# Reading Substitutions in a Minibinder for Aspartate/Glutamate Leucyltransferase

The surface this binder covers on bacterial aspartate/glutamate leucyltransferase is an exposed strand edge, flanked by hydrophobic side chains and bordered by loops that carry charged and polar groups. The binder is a 64-residue miniprotein of helices and strands. All structures here are modelled, so read every binding effect as a prediction, not a measurement.

Target sequence: MTVDQKKPDLYLSMPHACSYLPGRMSTILFVDPQSPIDGALYSNFVRHGFRRSGDLVYRPYCRDCNACVPVRVPVKDFQPNRGQRRIWQRNQDVIVTARPPVYDPEHFALYRRYQAARHQGSSMDDPDPERYLNFFFSRQVETVFYELRLAPDGGDGRLLGVAVVDVLRDGLSAMYTFFEPDEPARGLGVFTILWQIIEAQRLGLSWLYLGYWIEECPKMAYKINYQPLEALANGKWSRIAPFKESLKEVP

Starting binder: MTEVERVLKEVVEYYKENRPDIEFTEDEAKELLKEIYEFQGKLEYFIIEGGYVVFKVKREDLNR

Folding the sequences together gives this model.
């Protein structure tokens, strides 16, 4: 029996200063916040380049800028490079545990240390947990918090990181990851992406969605390093090559 | 005063009072509102979490 499904209304923000690329203006397309969004509908939005902030489902919709490129990893075809394999081996003492999306003061404390080390004064660096709760937690979207802890071979299980991941019909979506800033040699950011690729494979899923790749933004440029990678352009997903400008024979 | 100009004035006043940290130009905002009004014949809007003013758009008016 077929159920008629109404598509949610869409809303545009006023143009405002872009938080990623200085001197650029941003416009954001929002899905109606009052519309209920089930897992199938959210999975479809992610496939069309949408992401979430709490229960707000949105995508960039900038008039003269297309720098925010949605990307995803075809997990069954993924081939780690040498550096990624090294990071994987370096973290074999890490246990990853799936946790429900419930507030944990230990997680928030780590989040605060992570934000302090990376961006003083950002909107994500707020001592009140209310904004943390509003950003990470959704009443509608199925989410898992993957805890990264040191594996005790007699040890203590110290918290190293948390990966907040949305579970979709066709994949996993890496919503946000924060990790111990005092362990830079571990490469925990890379480790968590590799782990999610393997977990998506284990779950029989096709994709790991990595949000937006922004070549001109250093904090968002690293996603091209996961190959093969697909990018959404002009309504179609296709493979993209890394290092387009590095092919200029830099000495 | 046109409907676009009236709404823009209200939105600018709102941001001055409630979110003065948000930077935008009135010319770019006016152009967006003109486009919406031209396609839809009206401006429907509200304030979402975070204090942003957002305007309803029809899917067929979006360029993907």
């Amino acid at each position: 029996m077929t159920v008629d499904q109404k598509k949610p209304d869409l809303y545009l923000s006023m143009p405002h200063a872009c938080s990623y690329l200085p001197g650029r203006m941003s416009t954001i397309l929002f899905v109606d916040p009052q519309s209920p969004i089930d897992g199938a509908l959210y999975s479809n939005f992610v496939r069309h380049g949408f992401r979430r902030s709490g229960d707000l489902v949105y995508r960039p919709y900038c008039r003269d800028c297309n720098a925010c490129v949605p990307v995803r990893v075809p997990v069954k075809d993924f081939q780690p490079n040498r550096g990624q394999r090294r990071i994987w081996q370096r973290n074999q003492d890490v246990i990853v545990t799936a946790r429900p999306p419930v507030y944990d003061p230990e997680h928030f404390a780590l989040y605060r240390r992570y934000q302090a080390a990376r961006h003083q004064g950002s909107s994500m660096d707020d001592p009140d947990p209310e904004r943390y709760l509003n950003f990470f937690f959704s009443r509608q979207v199925e989410t898992v918090f993957y805890e990264l802890r040191l594996a005790p071979d007699g040890g203590d299980g110290r918290l190293l990181g948390v990966a907040v991941v949305d579970v979709l019909r066709d994949g996993l979506s890496a919503m946000y990851t924060f990790f111990e800033p005092d362990e830079p040699a571990r490469g925990l950011g890379v480790f968590t992406i590799l782990w999610q690729i393997i977990e998506a494979q284990r779950l029989g899923l096709s994709w790991l969605y990595l949000g937006y790749w922004i070549e001109e933004c250093p904090k968002m440029a690293y996603k091209i390093n996961y190959q093969p990678l697909e990018a959404l352009a002009n309504g179609k997903w296709s493979r993209i090559a890394p290092f387009k400008e590095s092919l200029k024979e830099v000495p | 005063m046109t409907e676009v100009e009236r709404v823009l004035k209200e939105v600018v006043e709102y941001y001055k009072e409630n979110r003065p940290d948000i930077e935008f130009t009135e010319d770019e905002a006016k152009e967006l509102l003109k486009e919406i009004y031209e396609f839809q014949g009206k401006l429907e809007y509200f304030i979402i979490e975070g204090g942003y003013v957002v305007f309803k758009v029809k899917r067929e008016d979006l360029n993907r």

Binder Val53, Phe55 and Val57, along and just beyond the second strand, form backbone hydrogen bonds with target Met14, Leu12 and Leu10, respectively. Each variant is built on and compared with the reference, meaning the best design so far, initially the starting binder.

## 1. L32T, V54W and R59L

Binder Leu32 rests on target Pro15, and binder Val54 on target Tyr11, Leu12, Ser13 and Phe30. Binder Arg59 touches target Lys7 and Leu10 and hydrogen-bonds to the Pro8 backbone. If tested, this variant should come out far behind the reference.

Thr32 keeps its contact, Trp54 reaches target Pro33 and Leu56, and Leu59 retains only target Leu10. Binder Ile48 loses target Phe30, suggesting that tryptophan crowds the interface, although its effect is not isolated.

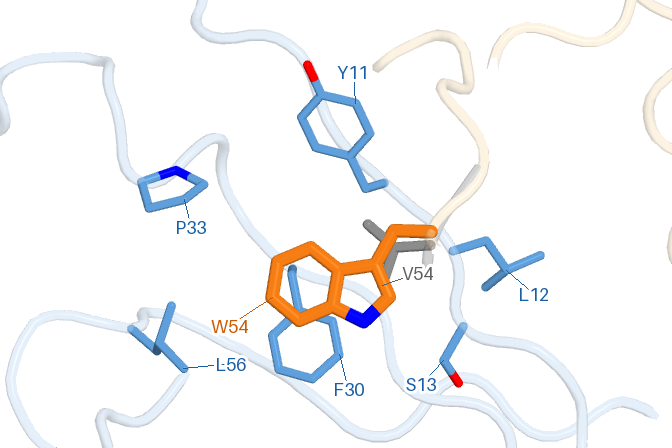
V54W beside target Tyr11, Phe30 and Pro33, with the old side chain gray, the new one orange and target residues blue. These views use one predicted model apiece and draw its polar contacts as dashes; only those that persist from model to model count as bonds in the text.

## 2. I48Y and K56L

Binder Ile48, in the first strand, contacts target Phe30 and Leu56, while binder Lys56 lies against target Tyr11 and forms a salt bridge with Asp9. The predicted binding call is a large loss.

The variant cannot be placed reliably on the target. Removing the charge pair and enlarging a packed side chain are both plausible causes.

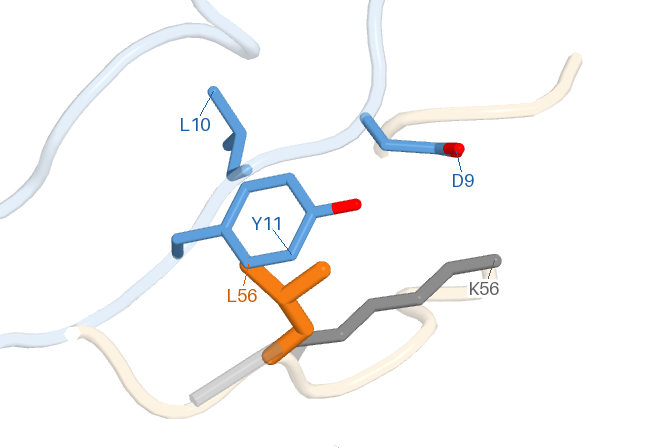
K56L laid onto the reference pose, near target Asp9, Leu10 and Tyr11.

## 3. E23I, E31I and F46N

Binder Glu23 shares a backbone hydrogen bond with target Ala17, binder Glu31 grazes target Arg63, and binder Phe46 covers target Tyr11 and Pro33. No appreciable effect on affinity is expected, and the reference stays.

Ile23 loses the backbone bond, Ile31 leans on target Arg63, and Asn46 touches and hydrogen-bonds to target Tyr11. These changes may cancel, or each may matter little.

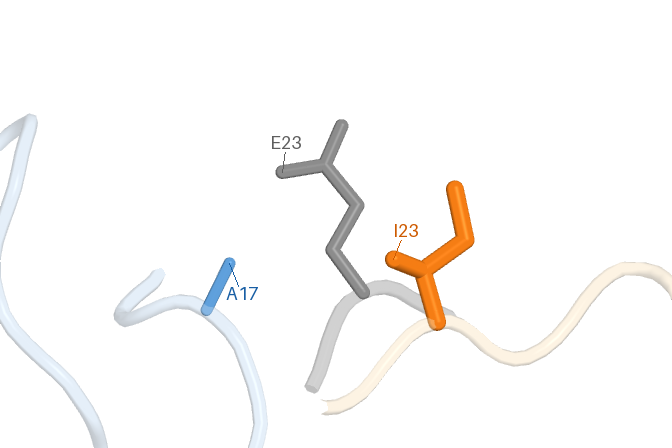
E23I beside target Ala17.

## 4. E23M

This substitution changes only Glu23, the binder loop residue bonded to target Ala17. If it is made, predicted binding is comparable, so it is not kept.

Met23 preserves the bond, which uses main-chain atoms and probably asks little of the side chain.

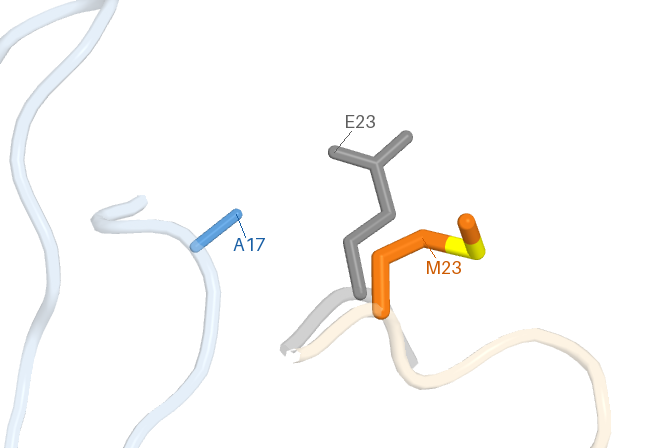
E23M beside target Ala17.

## 5. F46K

Phe46, in the binder's first strand, sits against target Tyr11 and Pro33. F46K is modelled as a probable improvement and enters the reference.

Lys46 still touches target Tyr11 and adds a salt bridge to target Asp32 and a hydrogen bond to Gln34, while binder Glu23 loses its backbone bond. A flexible side chain with a polar tip seems to suit this site, where an aromatic ring meets a polar loop.

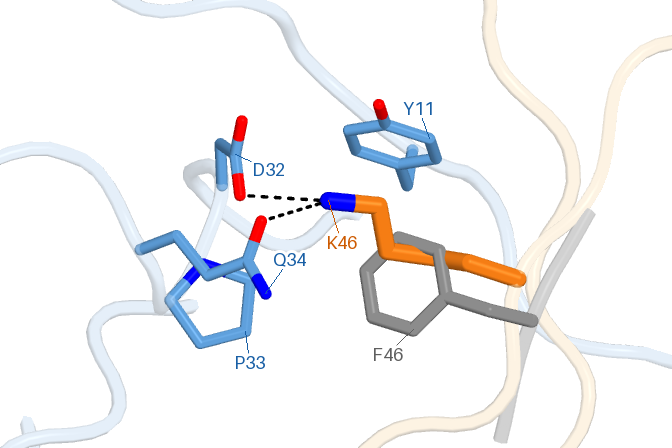
F46K among target Tyr11, Asp32, Pro33 and Gln34.

## 6. K34E, K42E and F55M

Binder Lys34 and Lys42 make no lasting target contact, whereas Phe55 bonds to the backbone of target Leu12 and rests on Met14. With these substitutions, the binder is predicted to bind less readily.

Met55 keeps both interactions, and binder Glu31 even gains a salt bridge with target Arg63, so the contacts do not explain the loss. The two charge reversals might disturb the binder's overall electrostatics.

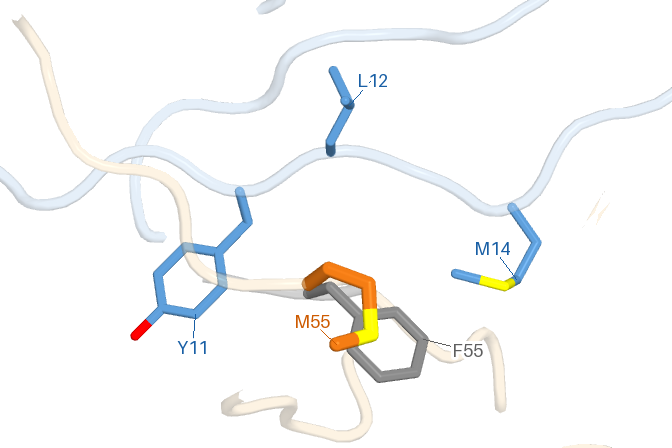
F55M beside target Tyr11, Leu12 and Met14.

## 7. E28Q, L32H and F55W

In the binder's second helix, Glu28 and Leu32 both touch target Pro15, and Glu28 also meets target Met25. Binder Phe55 lies on target Met14. If tested, this variant should come out level with the reference, which stays.

Gln28 retains only target Met25, His32 adds target Leu12, Met14 and a hydrogen bond to the Ser13 backbone, and Trp55 behaves like phenylalanine. Binder Lys46 loses its bond to target Gln34. New contacts need not bring a net benefit.

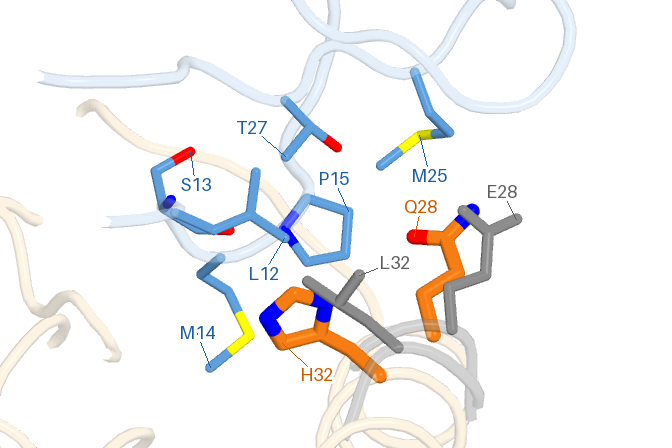
L32H and E28Q near target Ser13, Met14, Pro15 and Met25.

## 8. E23L

In the current reference, binder Glu23 only brushes target His16. The computed binding call for E23L is no change.

Leu23 skims target Pro15, His16 and Ala17, probably burying too little surface for its hydrophobicity to help.

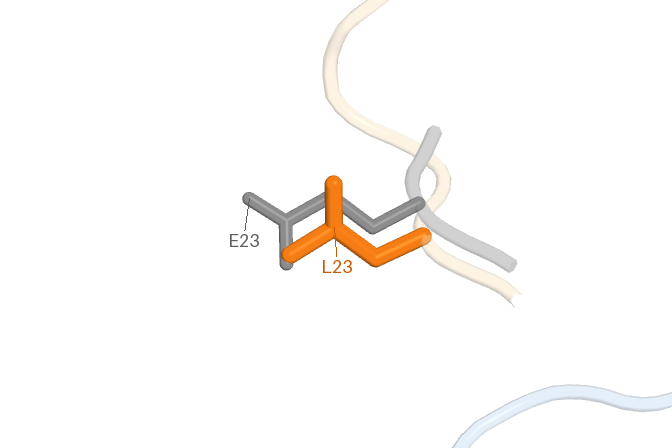
E23L, with no target residue close enough to draw.

## 9. F55R and R59G

Binder Phe55 engages target Leu12 and Met14, and Arg59, in the binder's third helix, holds target Pro8 and Leu10. The expected effect on affinity is strongly detrimental.

No dependable bound arrangement emerges. Arginine brings charge to a hydrophobic site, while glycine removes a side chain and tends to loosen helices; either could be responsible.

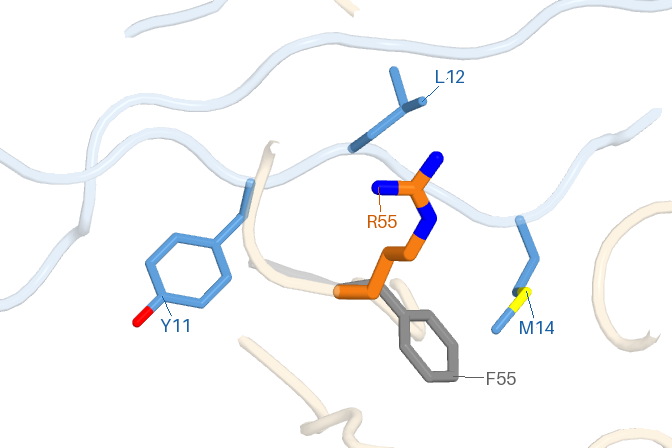
F55R beside target Tyr11, Leu12 and Met14.

## 10. E23Q

This substitution neutralizes binder Glu23, which lightly touches target His16. If it is made, modelled binding is likely to be comparable.

Gln23 has no persistent contact, and binder Leu62 loses its backbone hydrogen bond to target Tyr61 without evident cost. The charge at position 23 appears dispensable.

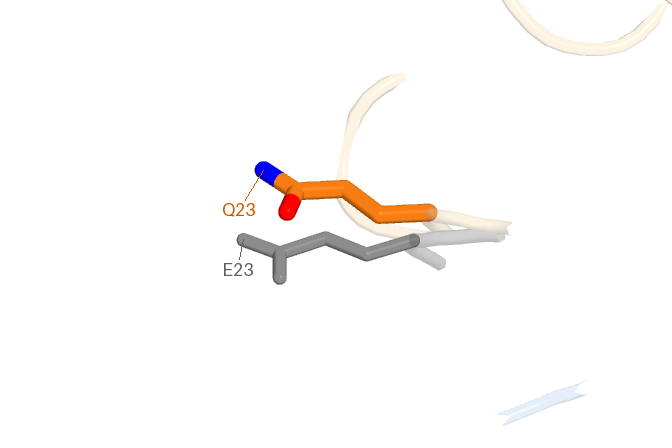
E23Q, with no target residue near enough to show.

## 11. K46I, I48R and K56I

Binder Lys46 and Lys56 both touch target Tyr11 and pair with target Asp32 and Asp9, respectively. Binder Ile48 sits against target Phe30 and Pro33. The prediction for this variant is a severe impairment.

Its position on the target is uncertain. Both salt bridges become impossible and a charge faces a hydrophobic patch, but the damage cannot be divided among these likely causes.

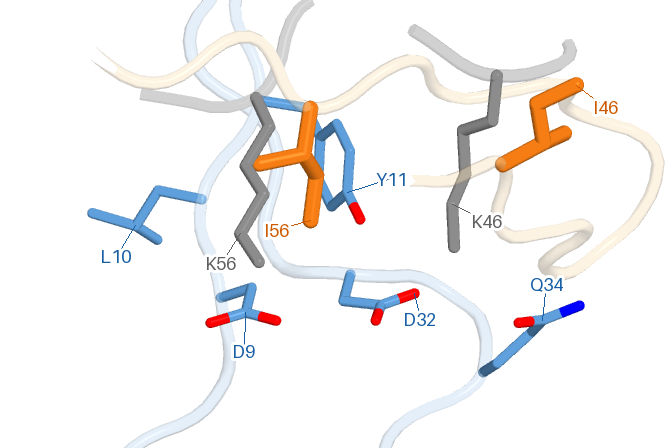
K56I and K46I laid onto the reference pose, near target Asp9, Tyr11, Asp32 and Gln34.

## 12. V54A and F55M

In the binder's second strand, Val54 contacts target Tyr11, Leu12 and Phe30, and Phe55 engages target Leu12 and Met14. With both substitutions, the binder is predicted to bind more readily, and this variant becomes the reference.

Ala54 and Met55 keep those partners. Binder Tyr15 and Leu33 now reach target Met14, and binder Glu23 regains its backbone bond. Slimmer side chains may let the proteins settle closer, though neither substitution is tested alone.

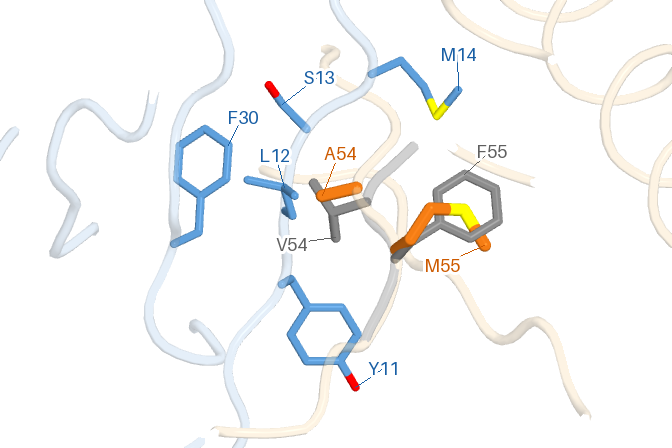
V54A and F55M against target Tyr11, Leu12, Met14 and Phe30.

## 13. V11A, E35H and A54V

Binder Val11 grazes target Met14, binder Glu35 forms a salt bridge with target Arg63, and binder Ala54 nestles against target Tyr11, Leu12 and Phe30. If tested, this variant should come out behind the reference.

Ala11 remains marginal, His35 loses the bridge, and Val54 adds target Ser13, while binder Lys46 lets go of target Gln34. The missing charge pair, the restored bulk at position 54, or both may account for the decline.

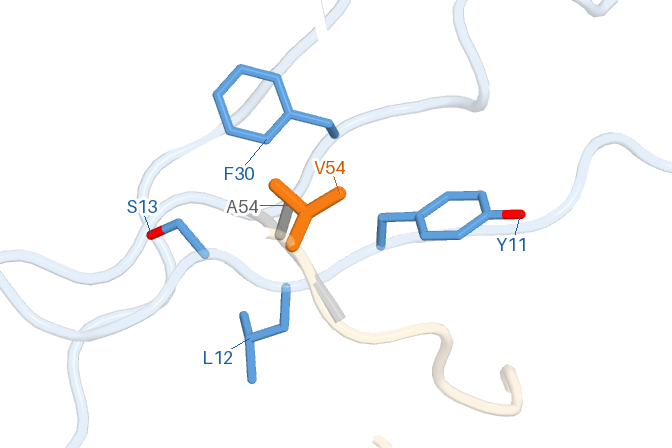
A54V against target Tyr11, Leu12, Ser13 and Phe30.

## 14. K56I

Binder Lys56 runs alongside target Tyr11 and pairs its charge with target Asp9. The predicted binding call for K56I is a large loss.

Ile56 keeps target Tyr11 but loses Asp9, and binder Lys46 loses its bond to target Gln34. This single substitution points to the salt bridge as important, consistent with variants 2 and 11, which also make position 56 hydrophobic.

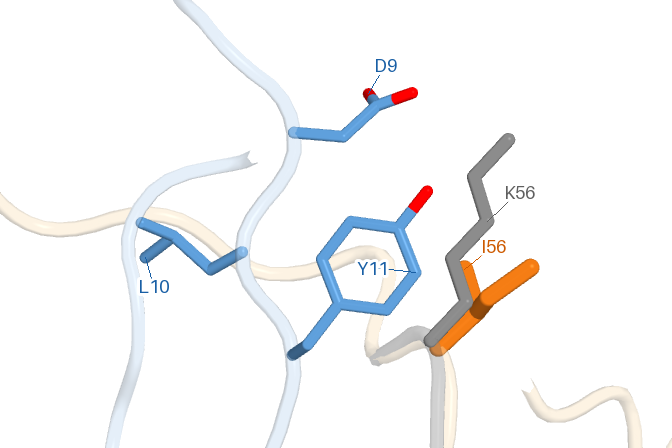
K56I beside target Asp9, Leu10 and Tyr11.

## 15. A29M, E49P and D61F

Binder Ala29, in the second helix, scarcely reaches target Met14 and Pro15. Binder Glu49, in a loop, brushes target Leu56, and binder Asp61 has no stable partner. The expected effect on affinity is beneficial, and all three substitutions join the reference.

Met29 now lies against target Met14 and Pro15, Pro49 meets target Pro33, and Phe61 grazes target Leu12, while binder Tyr15 leaves target Met14. Better hydrophobic coverage is a plausible explanation, perhaps helped by a stiffer loop, but the credit belongs to the set.

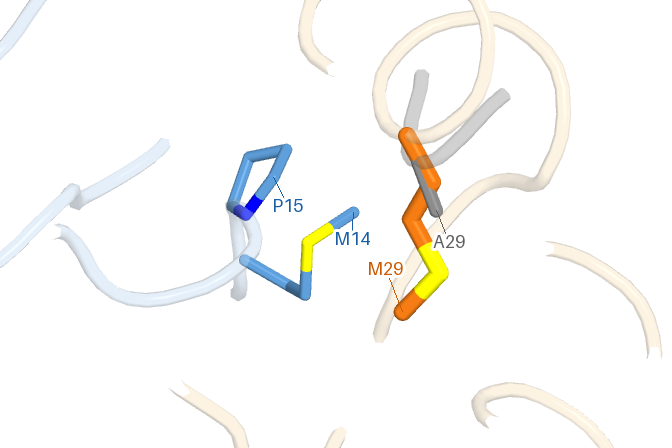
A29M beside target Met14 and Pro15.

## 16. M55F and L62V

Binder Met55 engages target Leu12 and Met14, while binder Leu62 contacts target Leu29 and Tyr61. If both substitutions are made, predicted binding is comparable, and the reference stays.

Phe55 and Val62 preserve the packing and backbone bonds of the residues they replace. Both sites seem to accept different hydrophobic shapes, which hints that alanine matters more than methionine in variant 12.

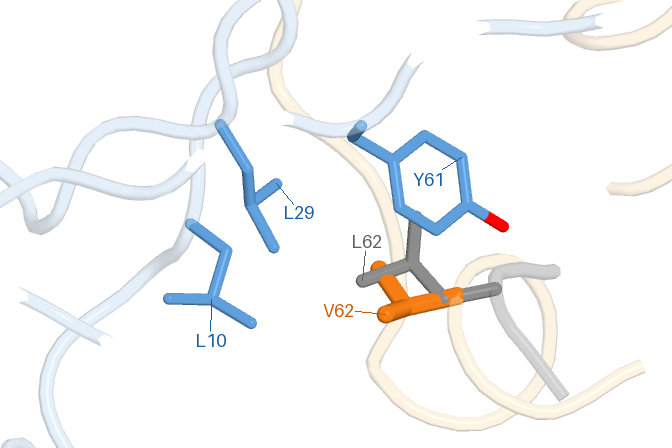
L62V near target Leu10, Leu29 and Tyr61.

## 17. E23K

Binder Glu23 now both touches target Ala17 and bonds to its backbone. Reversing the charge with E23K is modelled as a probable wash.

Lys23 keeps the backbone bond, and binder Arg64 approaches the like-charged target Arg63 without apparent penalty. Side-chain identity again seems unimportant at position 23.

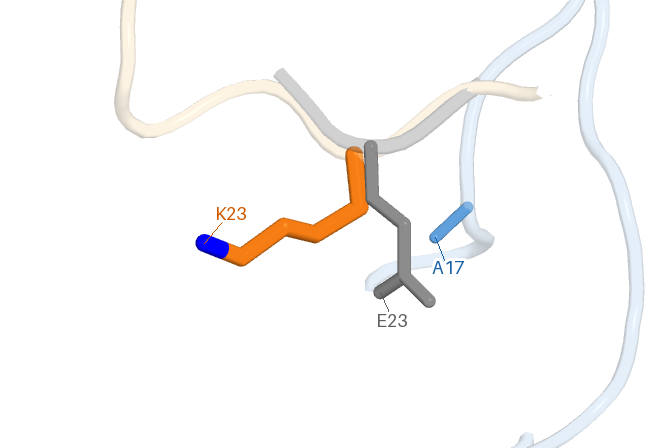
E23K beside target Ala17.

## 18. K46E and R59Q

Binder Lys46 contacts target Tyr11, Asp32 and Gln34, and binder Arg59 holds target Pro8 and Leu10. With these substitutions, the binder is expected to bind much as before, so neither is kept.

Glu46 retains only target Tyr11, and Gln59 merely brushes target Lys7. Although binder Ile48 gains target Tyr11, the contacts do not readily explain this tolerance. The benefit of Lys46 may owe more to its flexible, polar character than to its salt bridge.

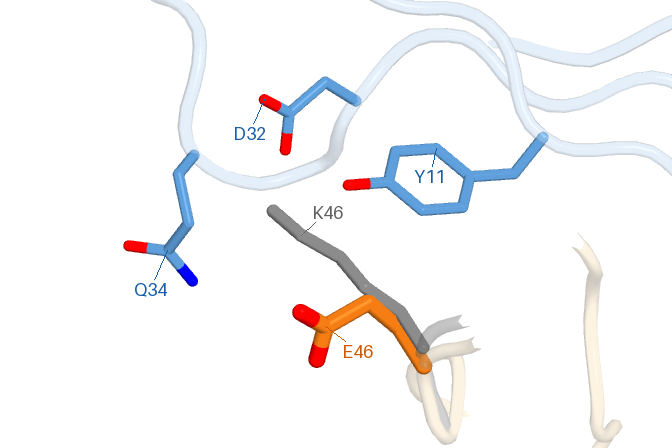
K46E near target Tyr11, Asp32 and Gln34.

## The resulting design and what this target favors

The best design overall is variant 15, which carries A29M, F46K, E49P, V54A, F55M and D61F and is predicted to bind far better than the starting binder.

Final binder: MTEVERVLKEVVEYYKENRPDIEFTEDEMKELLKEIYEFQGKLEYKIIPGGYVAMKVKREFLNR

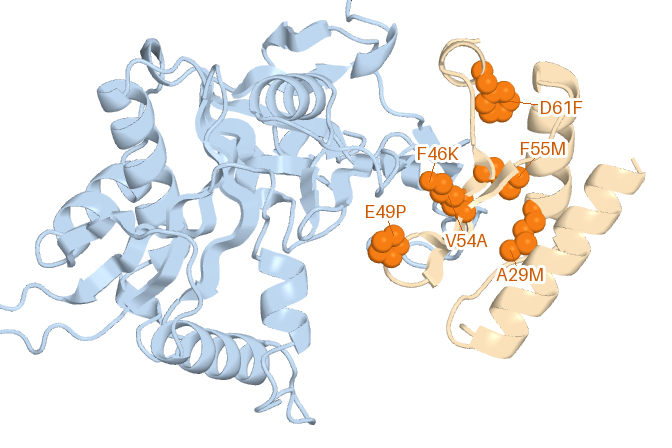
The final complex, with the target pale blue, the binder pale orange and side chains that differ from the start as orange spheres.

The predictions favor a binder whose positions 53, 55 and 57 pair with the target backbone from Leu10 to Met14. The clearest side-chain preference is lysine at binder position 56, opposite target Asp9. Combined substitutions suggest a small residue at 54, a hydrophobic one at 55, and isoleucine at 48 against target Phe30.

Around that core, the predictions favor a flexible polar residue such as lysine at binder position 46, and Met29, Pro49 and Phe61 as a group. Binder Glu35 may be worth keeping opposite target Arg63, as may an aliphatic residue at 62 against target Leu29 and Tyr61. Binder position 23 accepts every replacement tried.

The predictions argue most firmly against a hydrophobic replacement for binder Lys56. Tryptophan at 54, tyrosine or arginine at 48, arginine at 55, and glycine or leucine at 59 also warrant caution, although each appears only alongside other substitutions.